Designing a minibinder against RaiA

The target is RaiA, a bacterial ribosome-associated translation inhibitor. Its binding site lies near the N terminus and comprises a strand, a helix and the loops around them.

Target sequence: MRIDLTGTNIEINGELRALVAKRFAKIKRRVPEDVHCEVILAEEHNPKIAEGQKAEANLHIKGGTINAKAHERDMAAAVGRIADEVVRQLNRRGDRARARSRAGADTIRHGHPGSAV

The starting design is a 66-residue minibinder: PARVRDDRPGGGKHVRLDFSNADFDEMERFIERRFRRRGLDIEDPRNNAFYARAFDAWLERERRRQ

Computed backbone of the complex, before any changes:
């Protein structure tokens, strides 16, 4: 997985690089090496917004794009939340892929020779 | 091999993290060892600066191996 990390109203420093690498390691292990991920970190400067730290991820996989967004007081929390949501959506896609594979085997119910799935 | 690419020197708005799955596993072990030696909690956000230093140390080691 390749991660393109972008800052809006913030500079991407070493702490933010490390934070993203730390939290996205579990996603890296769940996708092919050639998968592209965009991570956008933003800071709201409006003092009326208590949760001014925004994180967004776009994971471009086979079959579509997974998007996750979070707003928090702390960027570490925002990054953690988007990583967890990406994993949750990957798990749902994996569950659907397994169900579709079993459904393909089940098409034999049309009176065709049966095979165990 | 593990790499961090930055479109602009000295940090900036765009950074590329290009790590294999094996690189992530090695990174985590390397950093966890540094936390364990100091008795620090890796999940404590007060240690994020130390995490960043450990991460940079790992990247420098990987660069020397290439």
């Amino acid at each position: 997985m390749r991660i393109d990390l972008t800052g809006t109203n913030i500079e991407i420093n070493g702490e933010l690089r490390a934070l993203v690498a730390k939290r996205f390691a579990k996603i890296k292990r769940r996708v092919p090496e050639d998968v592209h991920c965009e991570v956008i970190l933003a800071e709201e400067h409006n003092p009326k917004i208590a949760e001014g730290q925004k994180a967004e991820a776009n994971l471009h996989i086979k079959g579509g794009t997974i998007n996750a967004k979070a707003h928090e007081r702390d960027m570490a929390a925002a990054v953690g939340r988007i990583a967890d949501e990406v994993v949750r959506q990957l798990n749902r896609r994996g569950d659907r892929a397994r169900a579709r594979s079993r459904a393909g085997a089940d098409t034999i119910r049309h009176g065709h020779p049966g095979s165990a799935v | 091999p593990a790499r961090v690419r930055d479109d602009r020197p000295g940090g900036g708005k765009h950074v590329r993290l290009d790590f294999s799955n094996a690189d992530f596993d090695e990174m985590e072990r390397f950093i966890e060892r540094r936390f364990r030696r100091r008795g620090l909690d890796i999940e404590d956000p007060r240690n994020n600066a130390f995490y960043a230093r450990a991460f940079d140390a790992w990247l420098e080691r990987e660069r020397r191996r290439q």

All structures and binding outcomes described here are computed, not measured.

Trial 1 makes E43Y in a binder loop, where the glutamate forms a salt bridge with target R23. Is this a gain, a loss or neutral for binding? It is a predicted loss. The variant cannot be placed reliably on the target, but removing the charge pair is a plausible cause.

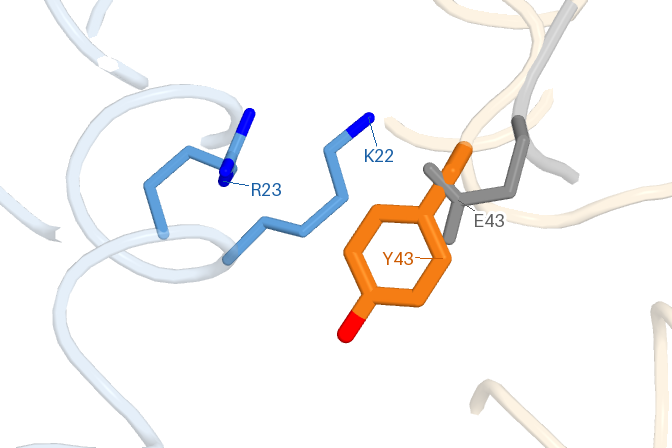
E43Y beside target K22 and R23, with the old side chain gray, the new one orange and target residues blue. These views use one predicted model apiece and draw its polar contacts as dashes; the discussion ignores those that don't recur across predictions.

Trial 2 makes V15S in the binder's second strand. The valine pairs its backbone with target L5 and rests against target I12 and R17. Could serine boost affinity? No, predicted binding falls. No dependable complex emerges; a small polar side chain probably covers this nonpolar patch poorly.

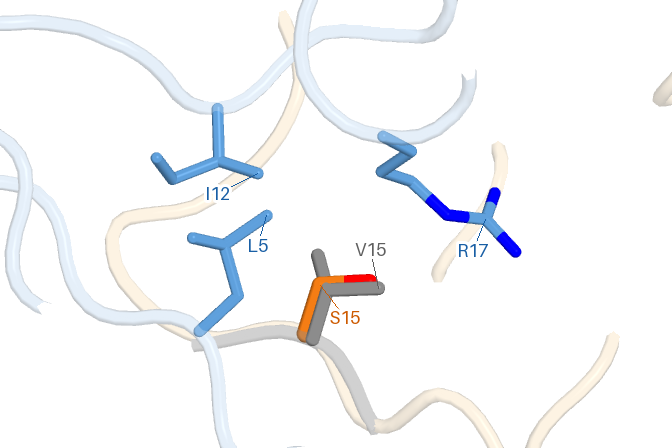
V15S with target L5, I12 and R17.

Trial 3 makes F55V in the binder's second helix, where the ring lies across target R17, A18 and A21. Does this strengthen or weaken the complex? It weakens the modelled complex greatly. The binding arrangement becomes uncertain. The two alanines offer a flat helix surface that valine is probably too short to cover.

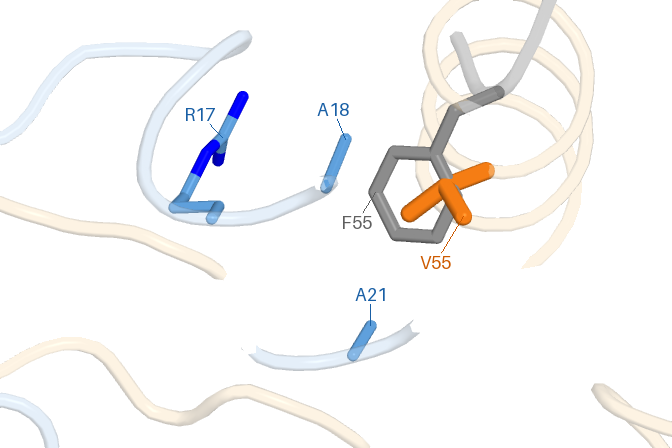
F55V with target R17, A18 and A21.

Trial 4 makes L17F in the binder's second strand. The leucine shares a backbone hydrogen bond with target I3 and touches target I3 and V20. Which direction does binding move? Sharply upward, by prediction, so L17F is carried forward in the running best. Phenylalanine keeps those contacts and adds target L5, R17 and A21. Filling the groove between strand and helix apparently outweighs the contacts lost between binder H14 and target T6, and between binder V15 and target R17.

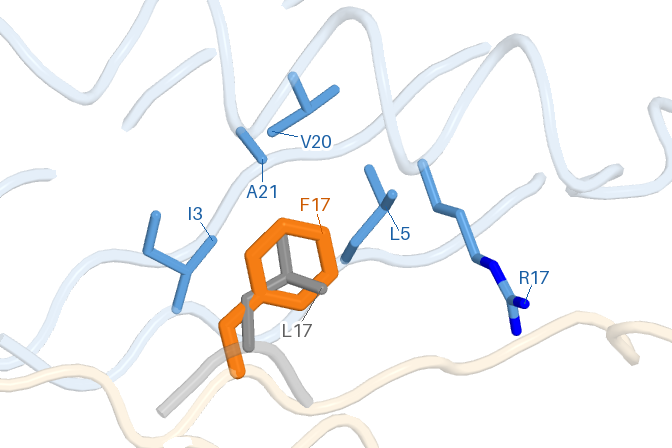
L17F with target I3, L5, R17, V20 and A21.

Trial 5 makes V15A, at a binder valine that now touches target I12 and still pairs with target L5. Would you agree that this variant beats the running best? Disagree; it is predicted to bind far worse. Alanine keeps the backbone bond and meets target R17 but loses I12. Together with the serine result, this suggests that the position needs nonpolar bulk.

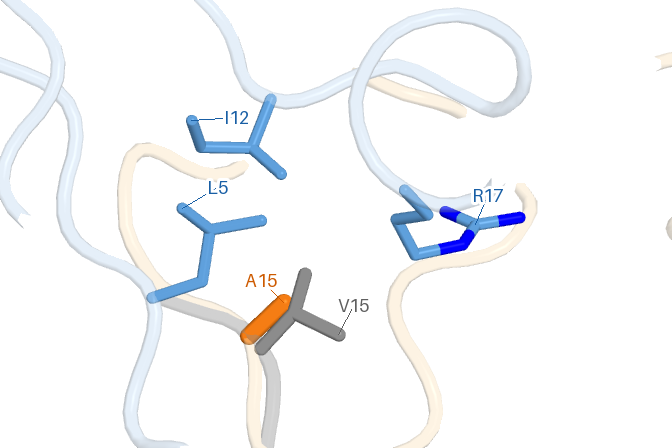
V15A with target L5, I12 and R17.

Trial 6 makes F55S, replacing the binder ring over target R17, A18 and A21. Gain, loss or neutral? The computed result is a large loss. No trustworthy placement is found, and serine, like valine, probably leaves the helix face uncovered.

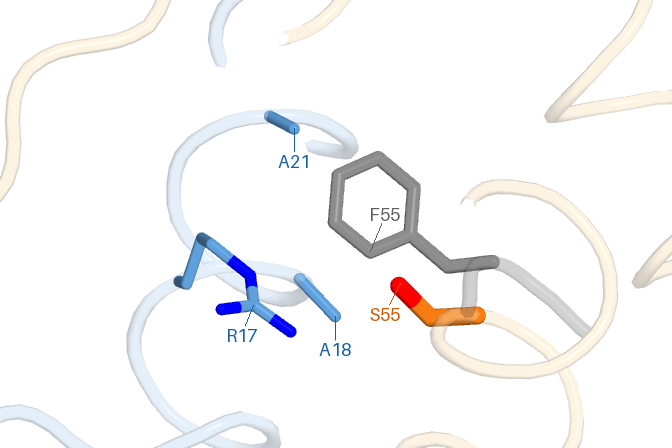
F55S with target R17, A18 and A21.

Trial 7 makes E28F in the binder's first helix. In the running best, this glutamate touches target A25 and forms a salt bridge with target K28. Could the mutation improve binding? No, a steep drop is predicted. The ring only grazes target A25 and R29, and binder M27 loses contact with target A21. A charge pair seems to be traded for very little packing.

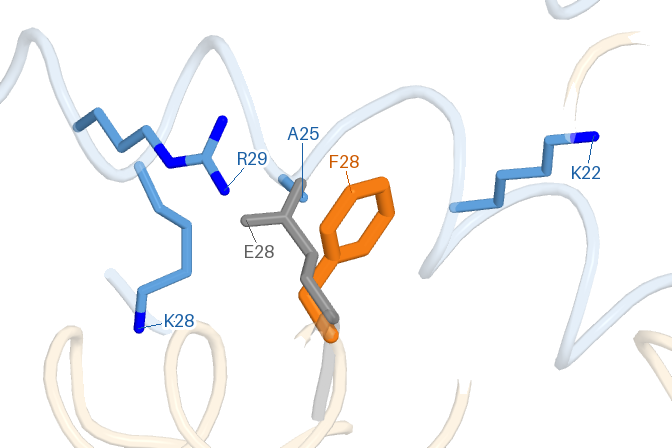
E28F with target K22, A25, K28 and R29.

Trial 8 makes F17H, at the binder ring lodged among target I3, L5, R17, V20 and A21. Does the complex strengthen or weaken? It is predicted to weaken greatly. The variant has no reliable docked structure; histidine is likely too polar for this greasy groove.

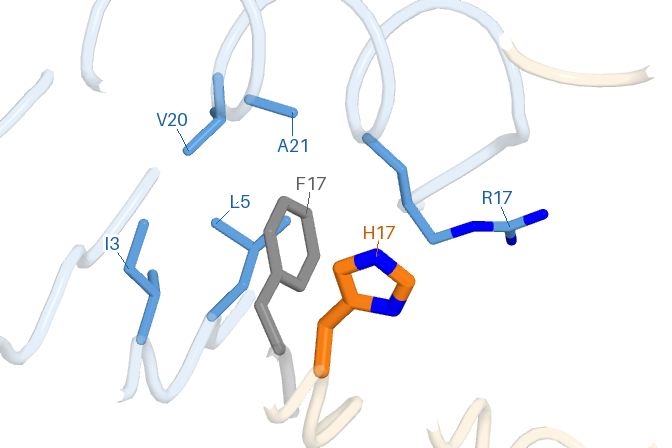
F17H with target I3, L5, R17, V20 and A21.

Trial 9 makes D6N in the binder's first strand, where aspartate forms a salt bridge with target R17. Which way does binding move? Downward, in the prediction. Asparagine holds no steady contact with the target. Since its size is similar, the missing charge is the likely reason.

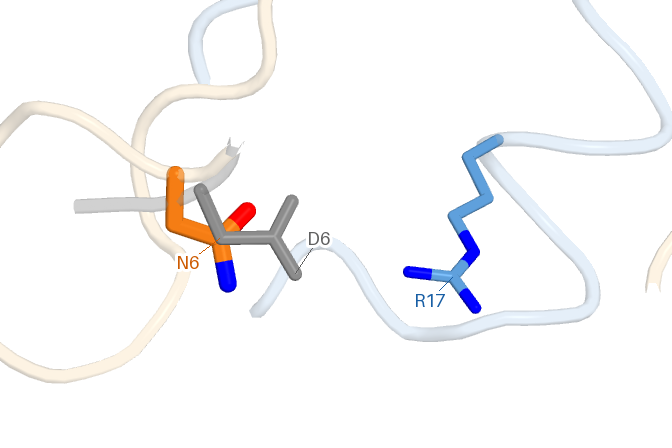
D6N with target R17.

Trial 10 makes Y51F in the binder's second helix, where tyrosine leans on target A18 and K22. Suppose someone calls this an improvement: agree or disagree? Disagree; modelled binding is worse. Phenylalanine touches the same residues, and binder N48 gains a hydrogen bond to target K22, so the contacts do not explain the decline.

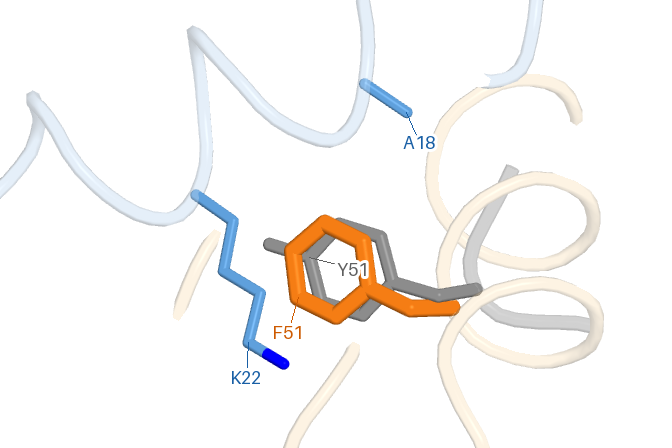
Y51F with target A18 and K22.

Trial 11 makes N21Y in the binder's first helix. The asparagine sits against target K28 and E33 and hydrogen-bonds to both. Is the mutation a gain, a loss or neutral? It is a large predicted loss. The variant's position on the target is unresolved; a bulky ring probably cannot reproduce those close polar contacts.

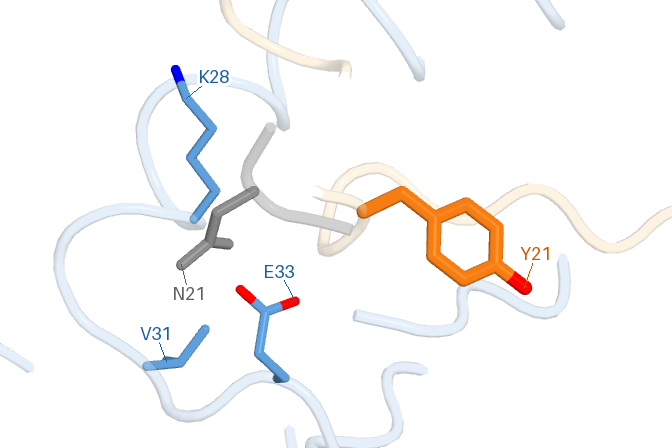
N21Y, laid onto the earlier design's pose, with target K28, V31 and E33.

Trial 12 makes F24W in the binder's first helix, where phenylalanine touches target M1, A25 and K28. Could tryptophan raise affinity? Yes, predicted binding improves, and F24W joins L17F in the running best. The larger ring also reaches target I3 and A21 and hydrogen-bonds to the backbone of target M1, which plausibly explains the gain. Elsewhere, binder V4, H14 and N48 pick up contacts, while binder N21 and M27 each give one up.

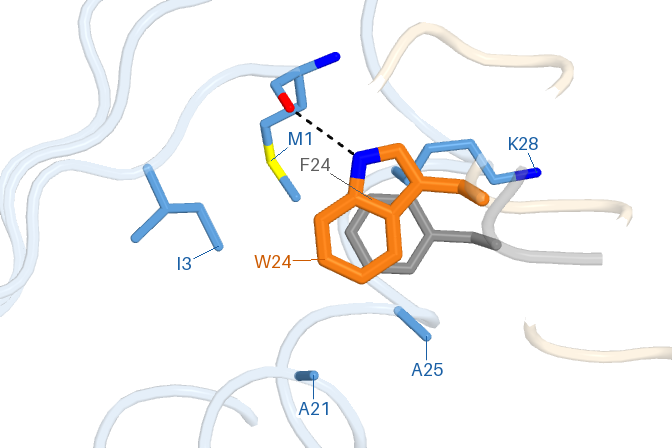
F24W with target M1, I3, A21, A25 and K28.

Trial 13 makes F55Y, adding a hydroxyl to the binder ring that covers target R17, A18 and A21. Does this strengthen or weaken the complex? It weakens the computed complex greatly. Tyrosine keeps both alanine contacts, but it and binder V4 lose touch with target R17. Despite new contacts along the binder's second strand, the hydroxyl seems to spoil a close fit.

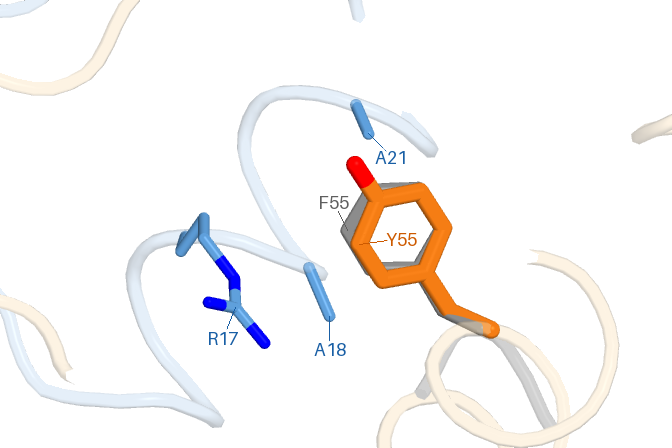
F55Y with target R17, A18 and A21.

Trial 14 makes F17Y, at the binder ring now touching target I3, R17, V20 and A21. Which direction does binding move? Nowhere much; the prediction stays about level, and phenylalanine is retained. Tyrosine keeps these contacts, reaches target L5 and hydrogen-bonds to the backbone of target R17. That bond may just repay the cost of burying a polar group.

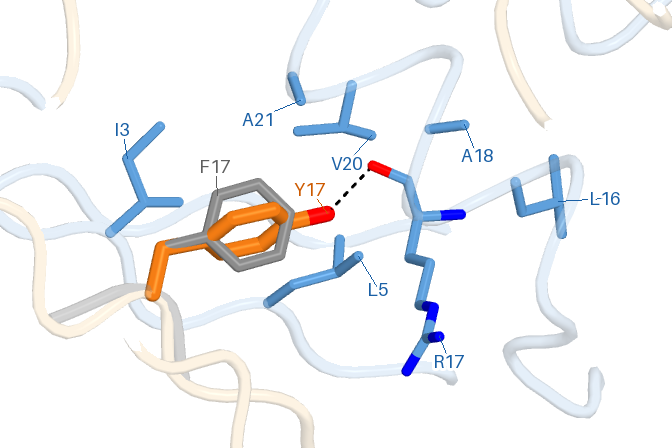
F17Y with target residues including I3, L5, R17, V20 and A21.

Trial 15 makes G12P in a binder loop whose backbone bonds to that of target I12. Would you agree that proline gives a better binder? Disagree; predicted binding is about equal, and glycine stays. The backbone bond survives, although binder D6 loses its bridge to target R17 and binder V15 its packing against target L5. A stiffer loop might offset those losses.

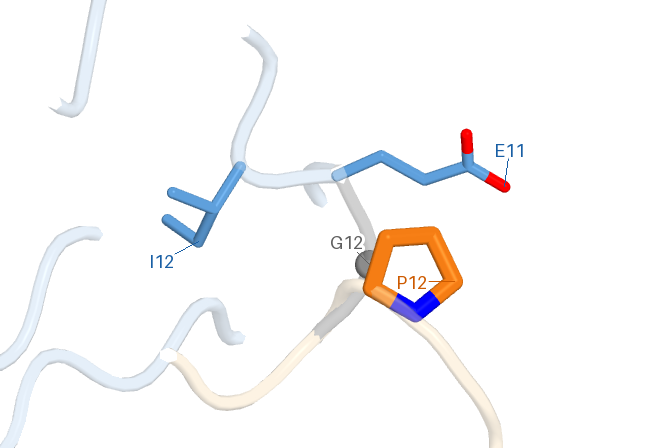
G12P with target E11 and I12.

Trial 16 makes F19L, at a binder loop residue that pairs its backbone with target M1. Gain, loss or neutral? A loss is predicted. The pairing persists, but binder F17 exchanges target V20 for L5, binder V4 leaves target R17, and binder H14 gains a bond to target D4. The original ring may help indirectly by supporting the binder's shape.

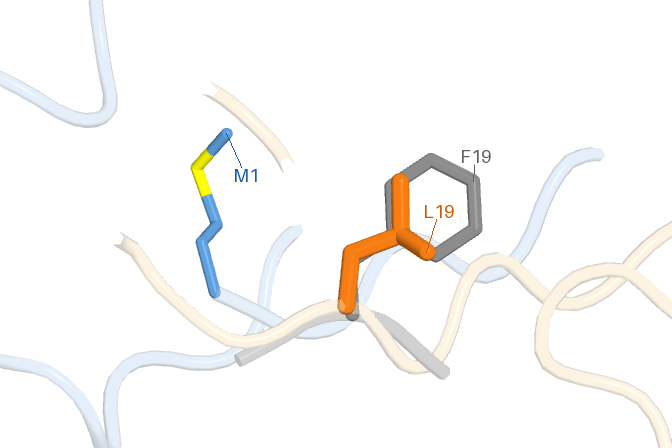
F19L with target M1.

Trial 17 makes K13R, at a binder loop residue with a backbone hydrogen bond to target G7. Could arginine boost affinity? No, binding is expected to stay about level, and lysine is kept. Arginine makes the same bond, which probably depends little on the side chain.

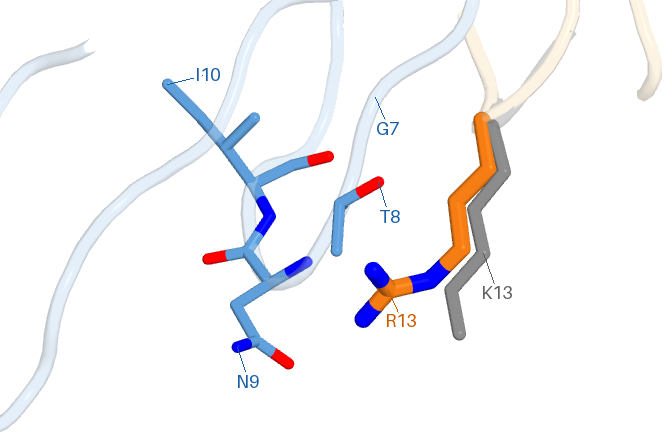
K13R with target G7, T8, N9 and I10.

The best design overall carries L17F and F24W and is predicted to bind far better than the start: PARVRDDRPGGGKHVRFDFSNADWDEMERFIERRFRRRGLDIEDPRNNAFYARAFDAWLERERRRQ

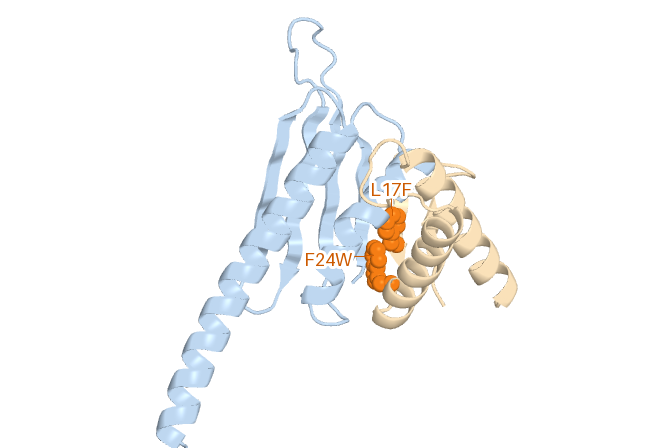
The final complex, with the target pale blue, the binder pale orange and the L17F and F24W side chains as orange spheres.

Against RaiA, the predictions favor a binder that pairs a strand with the target's first strand and sets aromatic rings against the neighboring helix. In the binder, position 17 does best with phenylalanine or tyrosine, position 24 with tryptophan, and position 55 with phenylalanine. Valine at 15, phenylalanine at 19 and tyrosine at 51 each outperform the replacements tried.

Around this core, the predictions favor acidic residues at binder positions 6, 28 and 43, near the basic side chains of the target helix, and a compact hydrogen-bonding asparagine at 21. Binder positions 12 and 13 make backbone contacts and tolerate proline and arginine, respectively. The changes to avoid in the binder are shrinking 15 or 55, adding a hydroxyl at 55, placing histidine at 17, and swapping the polar residues at 21, 28 or 43 for aromatic rings.